# Antibody Fv variants against a plasmid stabilization protein

Target, a plasmid stabilization protein from Verrucomicrobiota: MKGIIWTAGAGRELQEIYEQLEEAHENSGAGLIEEVQRTLELLSAQPHMGSYFEKPTRKLLIAHRYGLIYSPETRGVVVLSFVDLRRDLQPLRKRIRDWFSR

Starting Fv, with heavy (HC) and light (LC) chains each numbered sequentially: VH: EVQLVQSGAEVKKPGSSVKVSCKASGYTFTSYYISWVRQAPGQGLEWMGVIYAGDGDTNYAQKFQGRVTITADESTSTAYMELSSLRSEDTAVYYCARGGPDDEFAPRYWGQGTLVTVSS VL: NFMLTQPHSVSESPGKTVTISCTRSSGLGIVAQFQWYQQRPGSAPTTVIYENSKRLSGVPDRFSGSIDSSSNSASLTISGLKTEDEADYYCQSYYSENDYIVFGGGTKLTVL

Structure prediction before any mutation:
Amino acid sequence: MKGIIWTAGAGRELQEIYEQLEEAHENSGAGLIEEVQRTLELLSAQPHMGSYFEKPTRKLLIAHRYGLIYSPETRGVVVLSFVDLRRDLQPLRKRIRDWFSR
Amino acid sequence: EVQLVQSGAEVKKPGSSVKVSCKASGYTFTSYYISWVRQAPGQGLEWMGVIYAGDGDTNYAQKFQGRVTITADESTSTAYMELSSLRSEDTAVYYCARGGPDDEFAPRYWGQGTLVTVSS
Amino acid sequence: NFMLTQPHSVSESPGKTVTISCTRSSGLGIVAQFQWYQQRPGSAPTTVIYENSKRLSGVPDRFSGSIDSSSNSASLTISGLKTEDEADYYCQSYYSENDYIVFGGGTKLTVL
Repeated sequence: MKGIIWTAGAGRELQEIYEQLEEAHENSGAGLIEEVQRTLELLSAQPHMGSYFEKPTRKLLIAHRYGLIYSPETRGVVVLSFVDLRRDLQPLRKRIRDWFSR
Repeated sequence: EVQLVQSGAEVKKPGSSVKVSCKASGYTFTSYYISWVRQAPGQGLEWMGVIYAGDGDTNYAQKFQGRVTITADESTSTAYMELSSLRSEDTAVYYCARGGPDDEFAPRYWGQGTLVTVSS
Repeated sequence: NFMLTQPHSVSESPGKTVTISCTRSSGLGIVAQFQWYQQRPGSAPTTVIYENSKRLSGVPDRFSGSIDSSSNSASLTISGLKTEDEADYYCQSYYSENDYIVFGGGTKLTVL
């Protein structure tokens, strides 16, 4: 079973969304974290289950709103971003393309 | 092999500035972060800031905001850290450190350190 | 903001095992990532563990890193202690409120 590796940036993004949800509605952030944990367990067992976002990265939908953007790699499943899918994602797509062109 | 070679020791007067260089080799300079970390005598490690060499984007520790400037020169594969308005408590060894791949900015490979002594 | 708490010092005999703890005071444990650095007297720090549990090339396999997401913590374990392991050890994690990188206060390991 592959490990899950959070980049510093992805960790910050989830932390910020968690805090916003908890400020707005008590325990809504806790609910998000439970769904993320369940999704990561599935992803650890099946690293290719997400649809492509920007090759080689993939996307999983969380809480009907957020995308968990990740790359399945030999060292583990690398979580690259946790993003609100209702926003313009082109800047993120460009950054990912730049990362993987190096 | 990844190498970070820093400039030599400096002695500075209070109120002046110091600029420490960090010459990188053995990797693609513009694809990695470089952090700056200092250590006062007998003290722990203290993060000062980071630069992504590819686009010059920086983030500075709150403690140093307004006094520190970190830059990168792609043509020489060299990062710089400048600390202004020096005080005696800025006496420390200053380290540069390259991060890992994939947006990893925490130190992975360390320079040898540069002693900066601030005294009247 | 969170702090990284390490014991100030630990000691153990050659050949034995020591564990150095590092605890984040707040933040989501599920996203916590820790690095470990060794610093011998008079030397620059060197990276021992990155990405929670991975050894940098050249680090002996008697060094291991682990995390416990439920307690928001990490551990560096050194088995088969040798006198050359006597050093200061720092943990590091990400994102206090205002800072991208936070170091622990360091732990002095003495090998008796």

All structures and binding effects described here are computed estimates that await experimental testing.

## Trial 1

The starting design receives LC p.Leu28Ile and LC p.Tyr95Asp. In CDR-L1, Leu28 lies against target Leu14, Gln15, Tyr18 and Ile33, and its backbone hydrogen-bonds to Gln15. In CDR-L3, Tyr95 contacts target Ala8 and Arg12 and hydrogen-bonds to the latter.

Predicted affinity falls sharply, and the starting design is kept. The variant cannot be placed reliably on the target, so its contacts are unknown. Isoleucine branches closer to the backbone than leucine and may fit the helical surface poorly, while aspartate removes an aromatic ring. Either edit could be responsible.

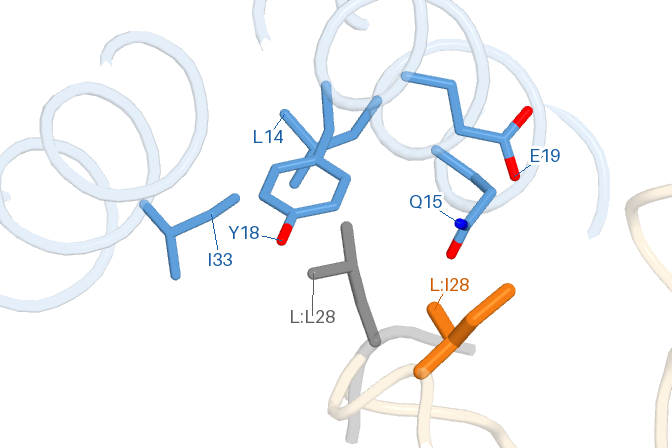
LC p.Leu28Ile is overlaid on the earlier pose, with the old side chain in gray, the new one in orange and target Leu14, Gln15, Tyr18, Glu19 and Ile33 in blue. Here and below, any dashes link polar atoms that lie close in one sampled model; only those that persist from model to model count as bonds in the text.

## Trial 2

LC p.Gly27Ser and LC p.Leu28Phe alter adjacent CDR-L1 residues. Gly27 only grazes target Gln15, whereas Leu28 occupies the largely hydrophobic patch around target Leu14, Tyr18 and Ile33.

The pair brings a large predicted loss and is dropped. No dependable binding geometry emerges. Phenylalanine may be too bulky for the patch, or serine may restrict a loop conformation that glycine permits.

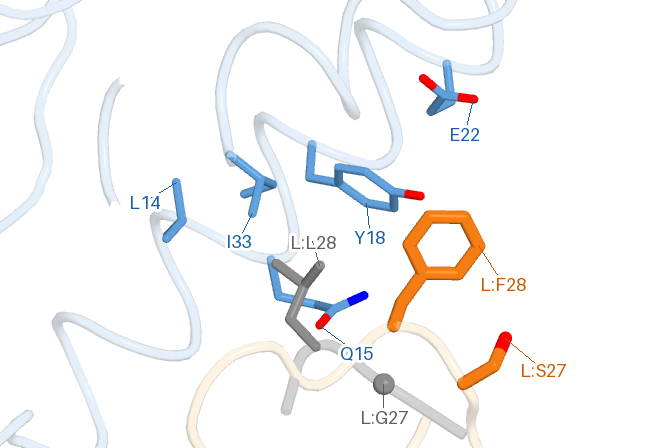
LC p.Gly27Ser and LC p.Leu28Phe are overlaid on the earlier pose beside target Leu14, Gln15, Tyr18, Glu22 and Ile33.

## Trial 3

HC p.Asp102Leu is a single edit in CDR-H3. Asp102 forms a salt bridge with target Arg75 but also sits near the negative charge of target Glu73.

The variant outperforms the starting design in silico and becomes the best design so far. Leu102 rests against target Trp99. Relief of charge repulsion and the new hydrophobic contact probably outweigh the lost salt bridge.

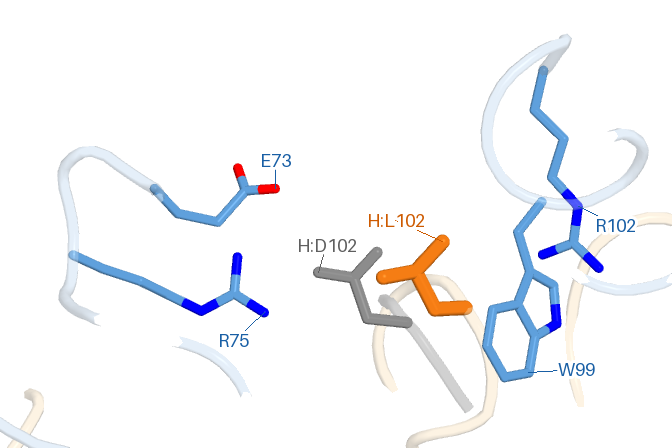
HC p.Asp102Leu is shown with target Glu73, Arg75, Trp99 and Arg102.

## Trial 4

This trial combines LC p.Leu28Thr with LC p.Lys54Trp. Leu28 contacts target Leu14, Gln15, Tyr18 and Ile33. Lys54, in CDR-L2, lies along target Arg75 and hydrogen-bonds to its backbone.

Predicted affinity falls far below that of the best design so far, and neither edit is retained. The placement of the variant is too uncertain to assign contacts. Threonine offers less nonpolar surface than leucine, and tryptophan replaces a flexible chain with a large, rigid ring system, so both are plausible causes.

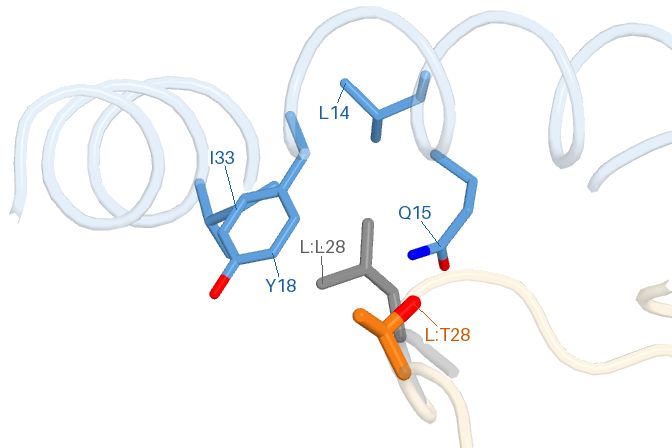
LC p.Leu28Thr is superimposed on the earlier pose with target Leu14, Gln15, Tyr18 and Ile33.

## Trial 5

LC p.Leu28Trp and LC p.Val31Leu enlarge two CDR-L1 side chains. Leu28 sits on the patch around target Leu14 and Tyr18, while Val31 touches target Trp6, Gly11 and Leu14.

The result is a large predicted loss, and both edits are discarded. The modelled complex does not settle into a trustworthy arrangement. Because both original residues meet target Leu14, added volume may crowd a closely fitted region.

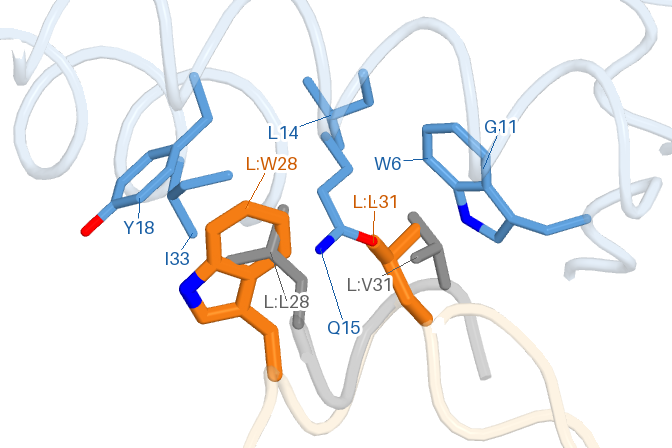
LC p.Leu28Trp and LC p.Val31Leu appear with target Trp6, Gly11, Leu14, Gln15, Tyr18 and Ile33.

## Trial 6

HC p.Leu102Trp and LC p.Ile30Tyr place an aromatic residue in each chain. HC Leu102 contacts target Trp99. LC Ile30, in CDR-L1, leans on target Ile33 and Gln37, and its backbone hydrogen-bonds to target Trp6.

This variant underperforms in silico by a wide margin and is set aside. Its orientation on the target is unresolved. Either ring could be hard to accommodate, and the trial does not separate their effects.

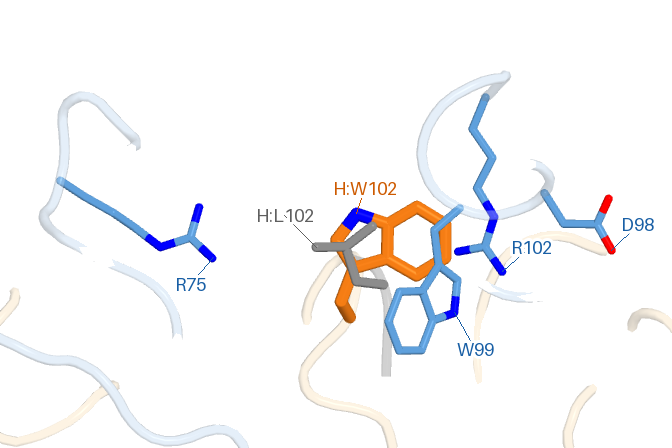
HC p.Leu102Trp is overlaid on the earlier pose near target Arg75, Asp98, Trp99 and Arg102.

## Trial 7

The edits are LC p.Val31Met and LC p.Tyr95Val. Val31 touches target Trp6, Gly11 and Leu14, and Tyr95 covers target Ala8 and Arg12.

Predicted affinity falls steeply, leaving the best design so far unchanged. Met31 keeps the same partners as valine, but Val95 makes no persistent target contact. LC Leu28, although unedited, loses its contact with target Leu14 and its backbone hydrogen bond to Gln15. The longer methionine may displace this neighbor, though removal of the tyrosine ring could also contribute.

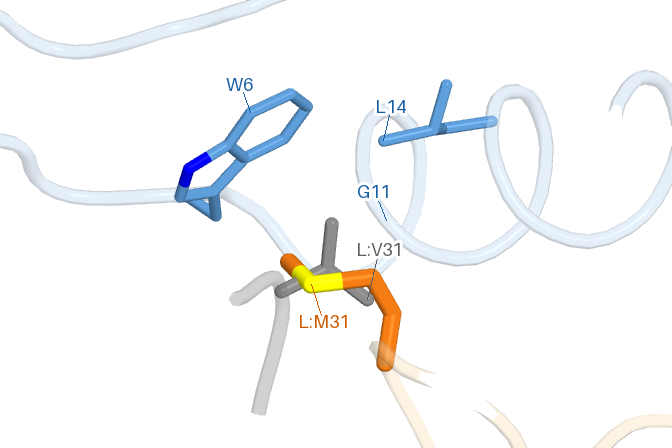
LC p.Val31Met is shown with target Trp6, Gly11 and Leu14.

## Trial 8

HC p.Tyr52Asp accompanies HC p.Leu102Tyr. Tyr52, in CDR-H2, hydrogen-bonds to target Arg102, and HC Leu102 rests on target Trp99.

A large predicted gain makes this the best design so far. Asp52 forms a salt bridge with target Arg102. HC Tyr102 hydrogen-bonds to target Glu73 and fits against Glu73, Val78, Leu80, Trp99 and Phe100. Tyrosine seems suited to this mixed site, offering a ring to the hydrophobic residues and a hydroxyl to the carboxylate. The share of the gain due to each edit is unknown.

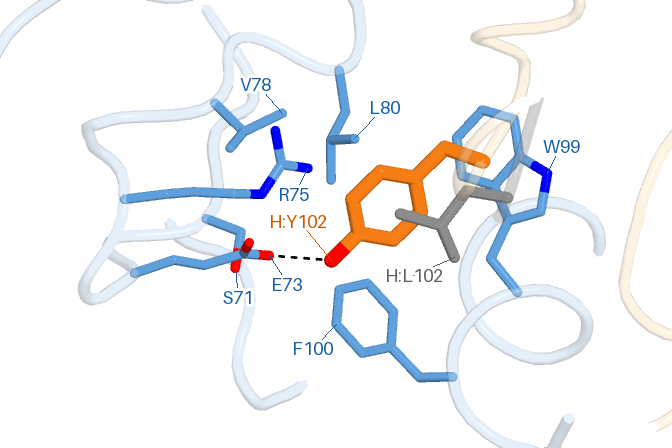
HC p.Leu102Tyr is shown among target Ser71, Glu73, Arg75, Val78, Leu80, Trp99 and Phe100.

## Trial 9

HC p.Pro107Leu is paired with LC p.Tyr94Trp. Pro107, in CDR-H3, has no consistent target contact, while Tyr94, in CDR-L3, touches target Ala8.

The combination strongly underperforms in silico and is not carried forward. Leu107 likewise lacks a stable contact, and Trp94 reaches target Ala8 and Gly11. LC Tyr100 now meets target Arg12, while LC Tyr95 loses its hydrogen bond to that residue. These changes do not readily explain so large a loss, although replacing proline might loosen CDR-H3.

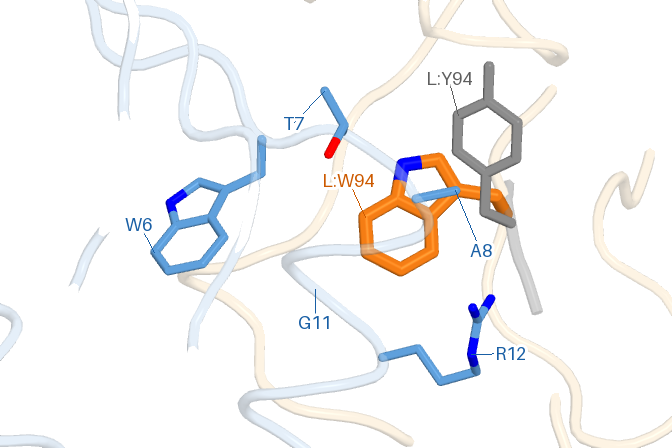
LC p.Tyr94Trp appears beside target Trp6, Thr7, Ala8, Gly11 and Arg12.

## Trial 10

HC p.Asp103Ser and LC p.Gln33Leu replace two polar residues. Asp103, in CDR-H3, hydrogen-bonds to target Thr7 and the backbone of Gly9, and touches Trp99. Gln33, in CDR-L1, hydrogen-bonds to the backbone of target Trp6.

The predicted loss is large, so both original residues stay. Ser103 makes a backbone-to-backbone hydrogen bond with target Gly9, Leu33 only brushes Trp6, and the Fv shifts. HC Asp52 trades target Arg102 for Arg95, HC Ser31 gives up packing against Arg102 and bonds to Trp99, and HC Tyr33 bonds to Arg12. LC Leu28 also leaves target Leu14. The original polar pair may help to hold the Fv in register.

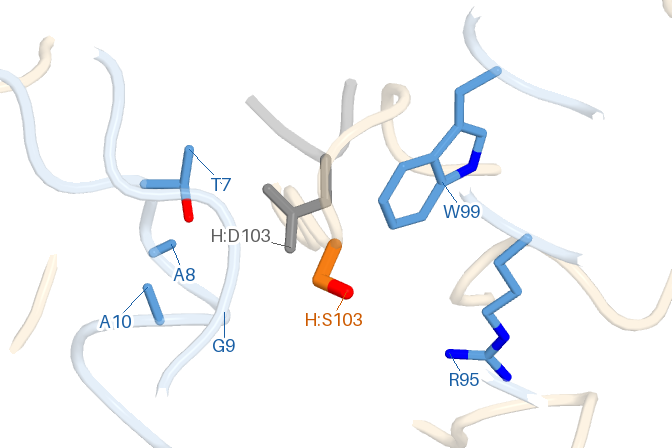
HC p.Asp103Ser is shown with target Thr7, Ala8, Gly9, Ala10, Arg95 and Trp99.

## Trial 11

LC p.Tyr94Ile is tested alone. The original tyrosine lies against target Ala8.

Predicted affinity falls, and the edit is dropped. Ile94 still contacts Ala8, and LC Ile30 gains contact with target Leu14 and Val36. However, LC Tyr95 loses its hydrogen bond and packing with target Arg12, and HC Arg108 approaches the like charge of target Arg75. Tyr94 may therefore help to position the surrounding loops.

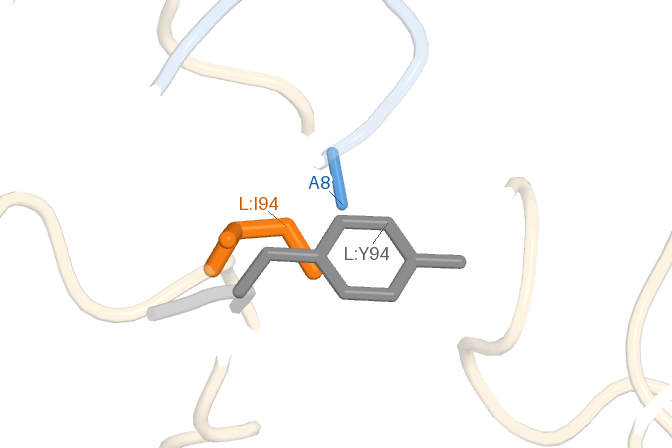
LC p.Tyr94Ile is shown next to target Ala8.

## Trial 12

This trial introduces HC p.Thr30Asn and LC p.Tyr95Arg. Thr30, in CDR-H1, makes marginal contact with target Arg102. Tyr95 lies against target Arg12 and hydrogen-bonds to it.

Predicted affinity is essentially unchanged, and the best design so far is retained. Asn30 remains peripheral, and Arg95 only skims Arg12. LC Ser96 picks up contacts with target Arg12 and Gln15, which may compensate. Tyrosine at LC position 95 thus appears replaceable in this setting.

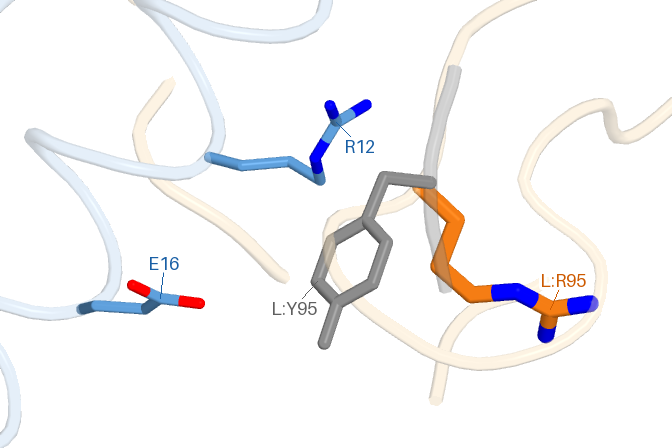
LC p.Tyr95Arg appears with target Arg12 and Glu16.

## Trial 13

LC p.Ile30Tyr is now combined with LC p.Tyr95Phe. Ile30 contacts target Ile33 and Gln37 and bonds through its backbone to Trp6. Tyr95 both touches and hydrogen-bonds to target Arg12.

The variant greatly underperforms the best design so far in silico and is discarded. Tyr30 keeps the contacts with Ile33 and Gln37 but lacks the bond to Trp6. Phe95 touches target Ala8 and Arg12 without a hydrogen bond. Since trial 12 tolerates losing that hydrogen bond, distortion of CDR-L1 by Tyr30 is the likelier cause. This agrees with trial 6, although neither trial isolates the edit.

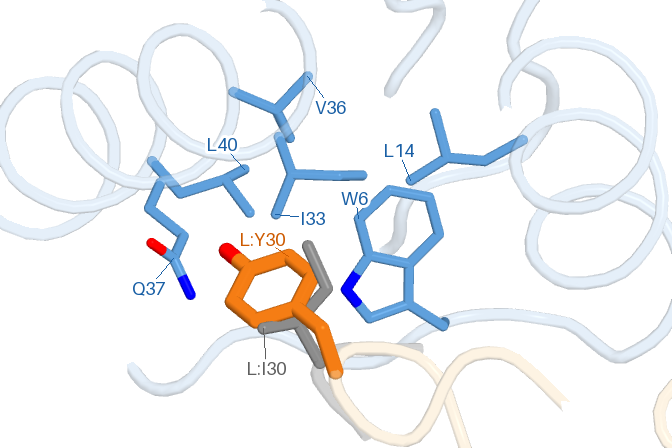
LC p.Ile30Tyr is shown among target Trp6, Leu14, Ile33, Val36, Gln37 and Leu40.

## Trial 14

LC p.Lys54Asn and LC p.Asp99Ser each remove a charge. Lys54 lies along target Arg75 and hydrogen-bonds to its backbone, whereas Asp99, in CDR-L3, has no lasting target contact.

Predicted affinity rises, and both edits are carried forward. Asn54 preserves the bond to the Arg75 backbone, and Ser99 hydrogen-bonds to target Arg12, which LC Tyr95 releases. HC Glu104 bonds to the backbone of target Ala8 as HC Phe105 loses contact there, and LC Ile30 reaches target Leu14 and Val36. Removing a positive charge beside Arg75 may help, as may the new serine bond, but the effects cannot be separated.

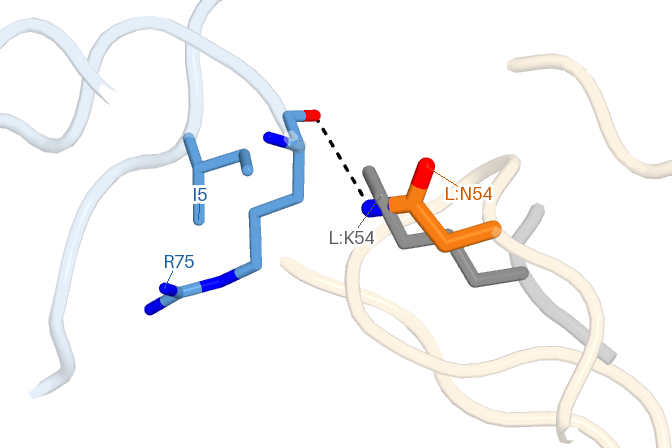
LC p.Lys54Asn is shown with target Ile5 and Arg75.

## Trial 15

HC p.Tyr102Arg and HC p.Glu104Asp both lie in CDR-H3. Tyr102 hydrogen-bonds to target Glu73 and contacts it along with Val78, Leu80, Trp99 and Phe100. Glu104 touches target Thr7 and bonds to the backbone of Ala8.

The pair gives a predicted loss and is not adopted. HC Arg102 forms a salt bridge with target Glu73 and still meets Trp99 and Phe100, but it loses Val78 and Leu80 and sits near the positive Arg75. The shorter Asp104 has no stable target contact. HC Phe105 and LC Tyr95 regain contacts, while LC Ile30 leaves target Leu14 and LC Ser99 loses its bond to Arg12. The salt bridge probably cannot offset the lost interactions and added repulsion.

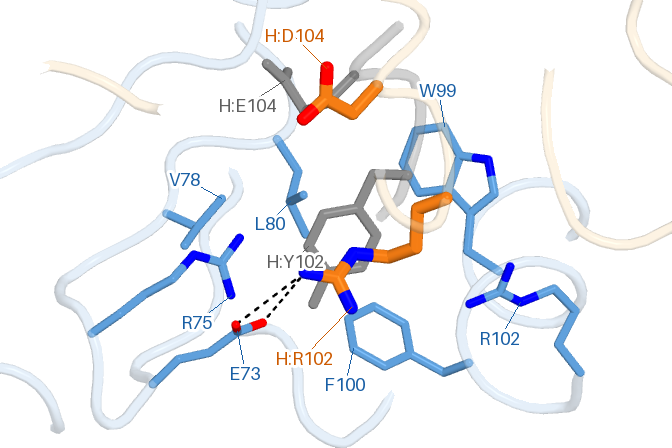
HC p.Tyr102Arg and HC p.Glu104Asp appear with target Glu73, Arg75, Val78, Leu80, Trp99, Phe100 and Arg102.

## Final design and target preferences

The best design overall comes from trial 14 and far outperforms the starting design in silico. Relative to the start, it carries HC p.Tyr52Asp, HC p.Asp102Tyr, LC p.Lys54Asn and LC p.Asp99Ser, and its interface is predicted with confidence.

Final sequence: VH: EVQLVQSGAEVKKPGSSVKVSCKASGYTFTSYYISWVRQAPGQGLEWMGVIDAGDGDTNYAQKFQGRVTITADESTSTAYMELSSLRSEDTAVYYCARGGPYDEFAPRYWGQGTLVTVSS VL: NFMLTQPHSVSESPGKTVTISCTRSSGLGIVAQFQWYQQRPGSAPTTVIYENSNRLSGVPDRFSGSIDSSSNSASLTISGLKTEDEADYYCQSYYSENSYIVFGGGTKLTVL

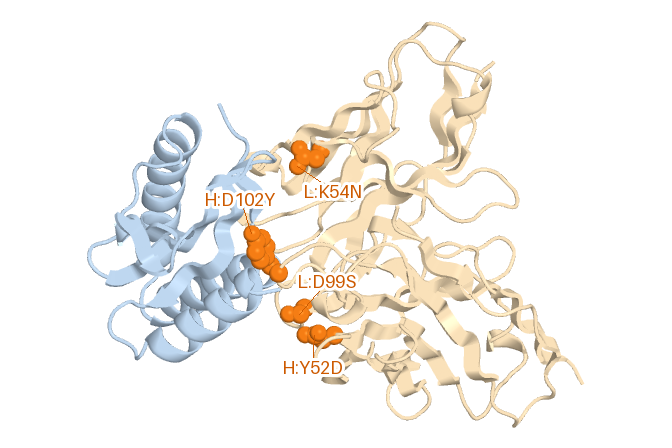
The whole final complex is shown with the target in pale blue, the Fv in pale orange and the side chains that differ from the start as orange spheres.

The predictions favor a CDR-L1 with aliphatic side chains of closely matched size and shape: LC Leu28, Ile30 and Val31, set against the surface around target Trp6, Leu14, Tyr18 and Ile33. Every variant that alters one of them shows a large predicted loss, although each carries two edits.

At HC position 102, they favor an uncharged side chain that reaches target Trp99. Tyrosine, introduced together with HC Asp52, also reaches target Val78, Leu80 and Phe100 while bonding to Glu73. A charge of either sign appears less suitable here, since target Glu73 and Arg75 are both close.

Around these anchors, the predictions favor polar residues that bond to the target backbone, namely HC Asp103 and Glu104 and LC Gln33 and Asn54. The preferred design also pairs LC Glu51 with target Arg75, LC Ser99 with Arg12, LC Tyr94 with Ala8 and HC Ser31 with Arg102, whereas LC position 95 allows some variation. The computed results argue against enlarging or reshaping the CDR-L1 hydrophobic residues, replacing LC Tyr94, or removing the polar groups that engage the target backbone from Trp6 to Gly9.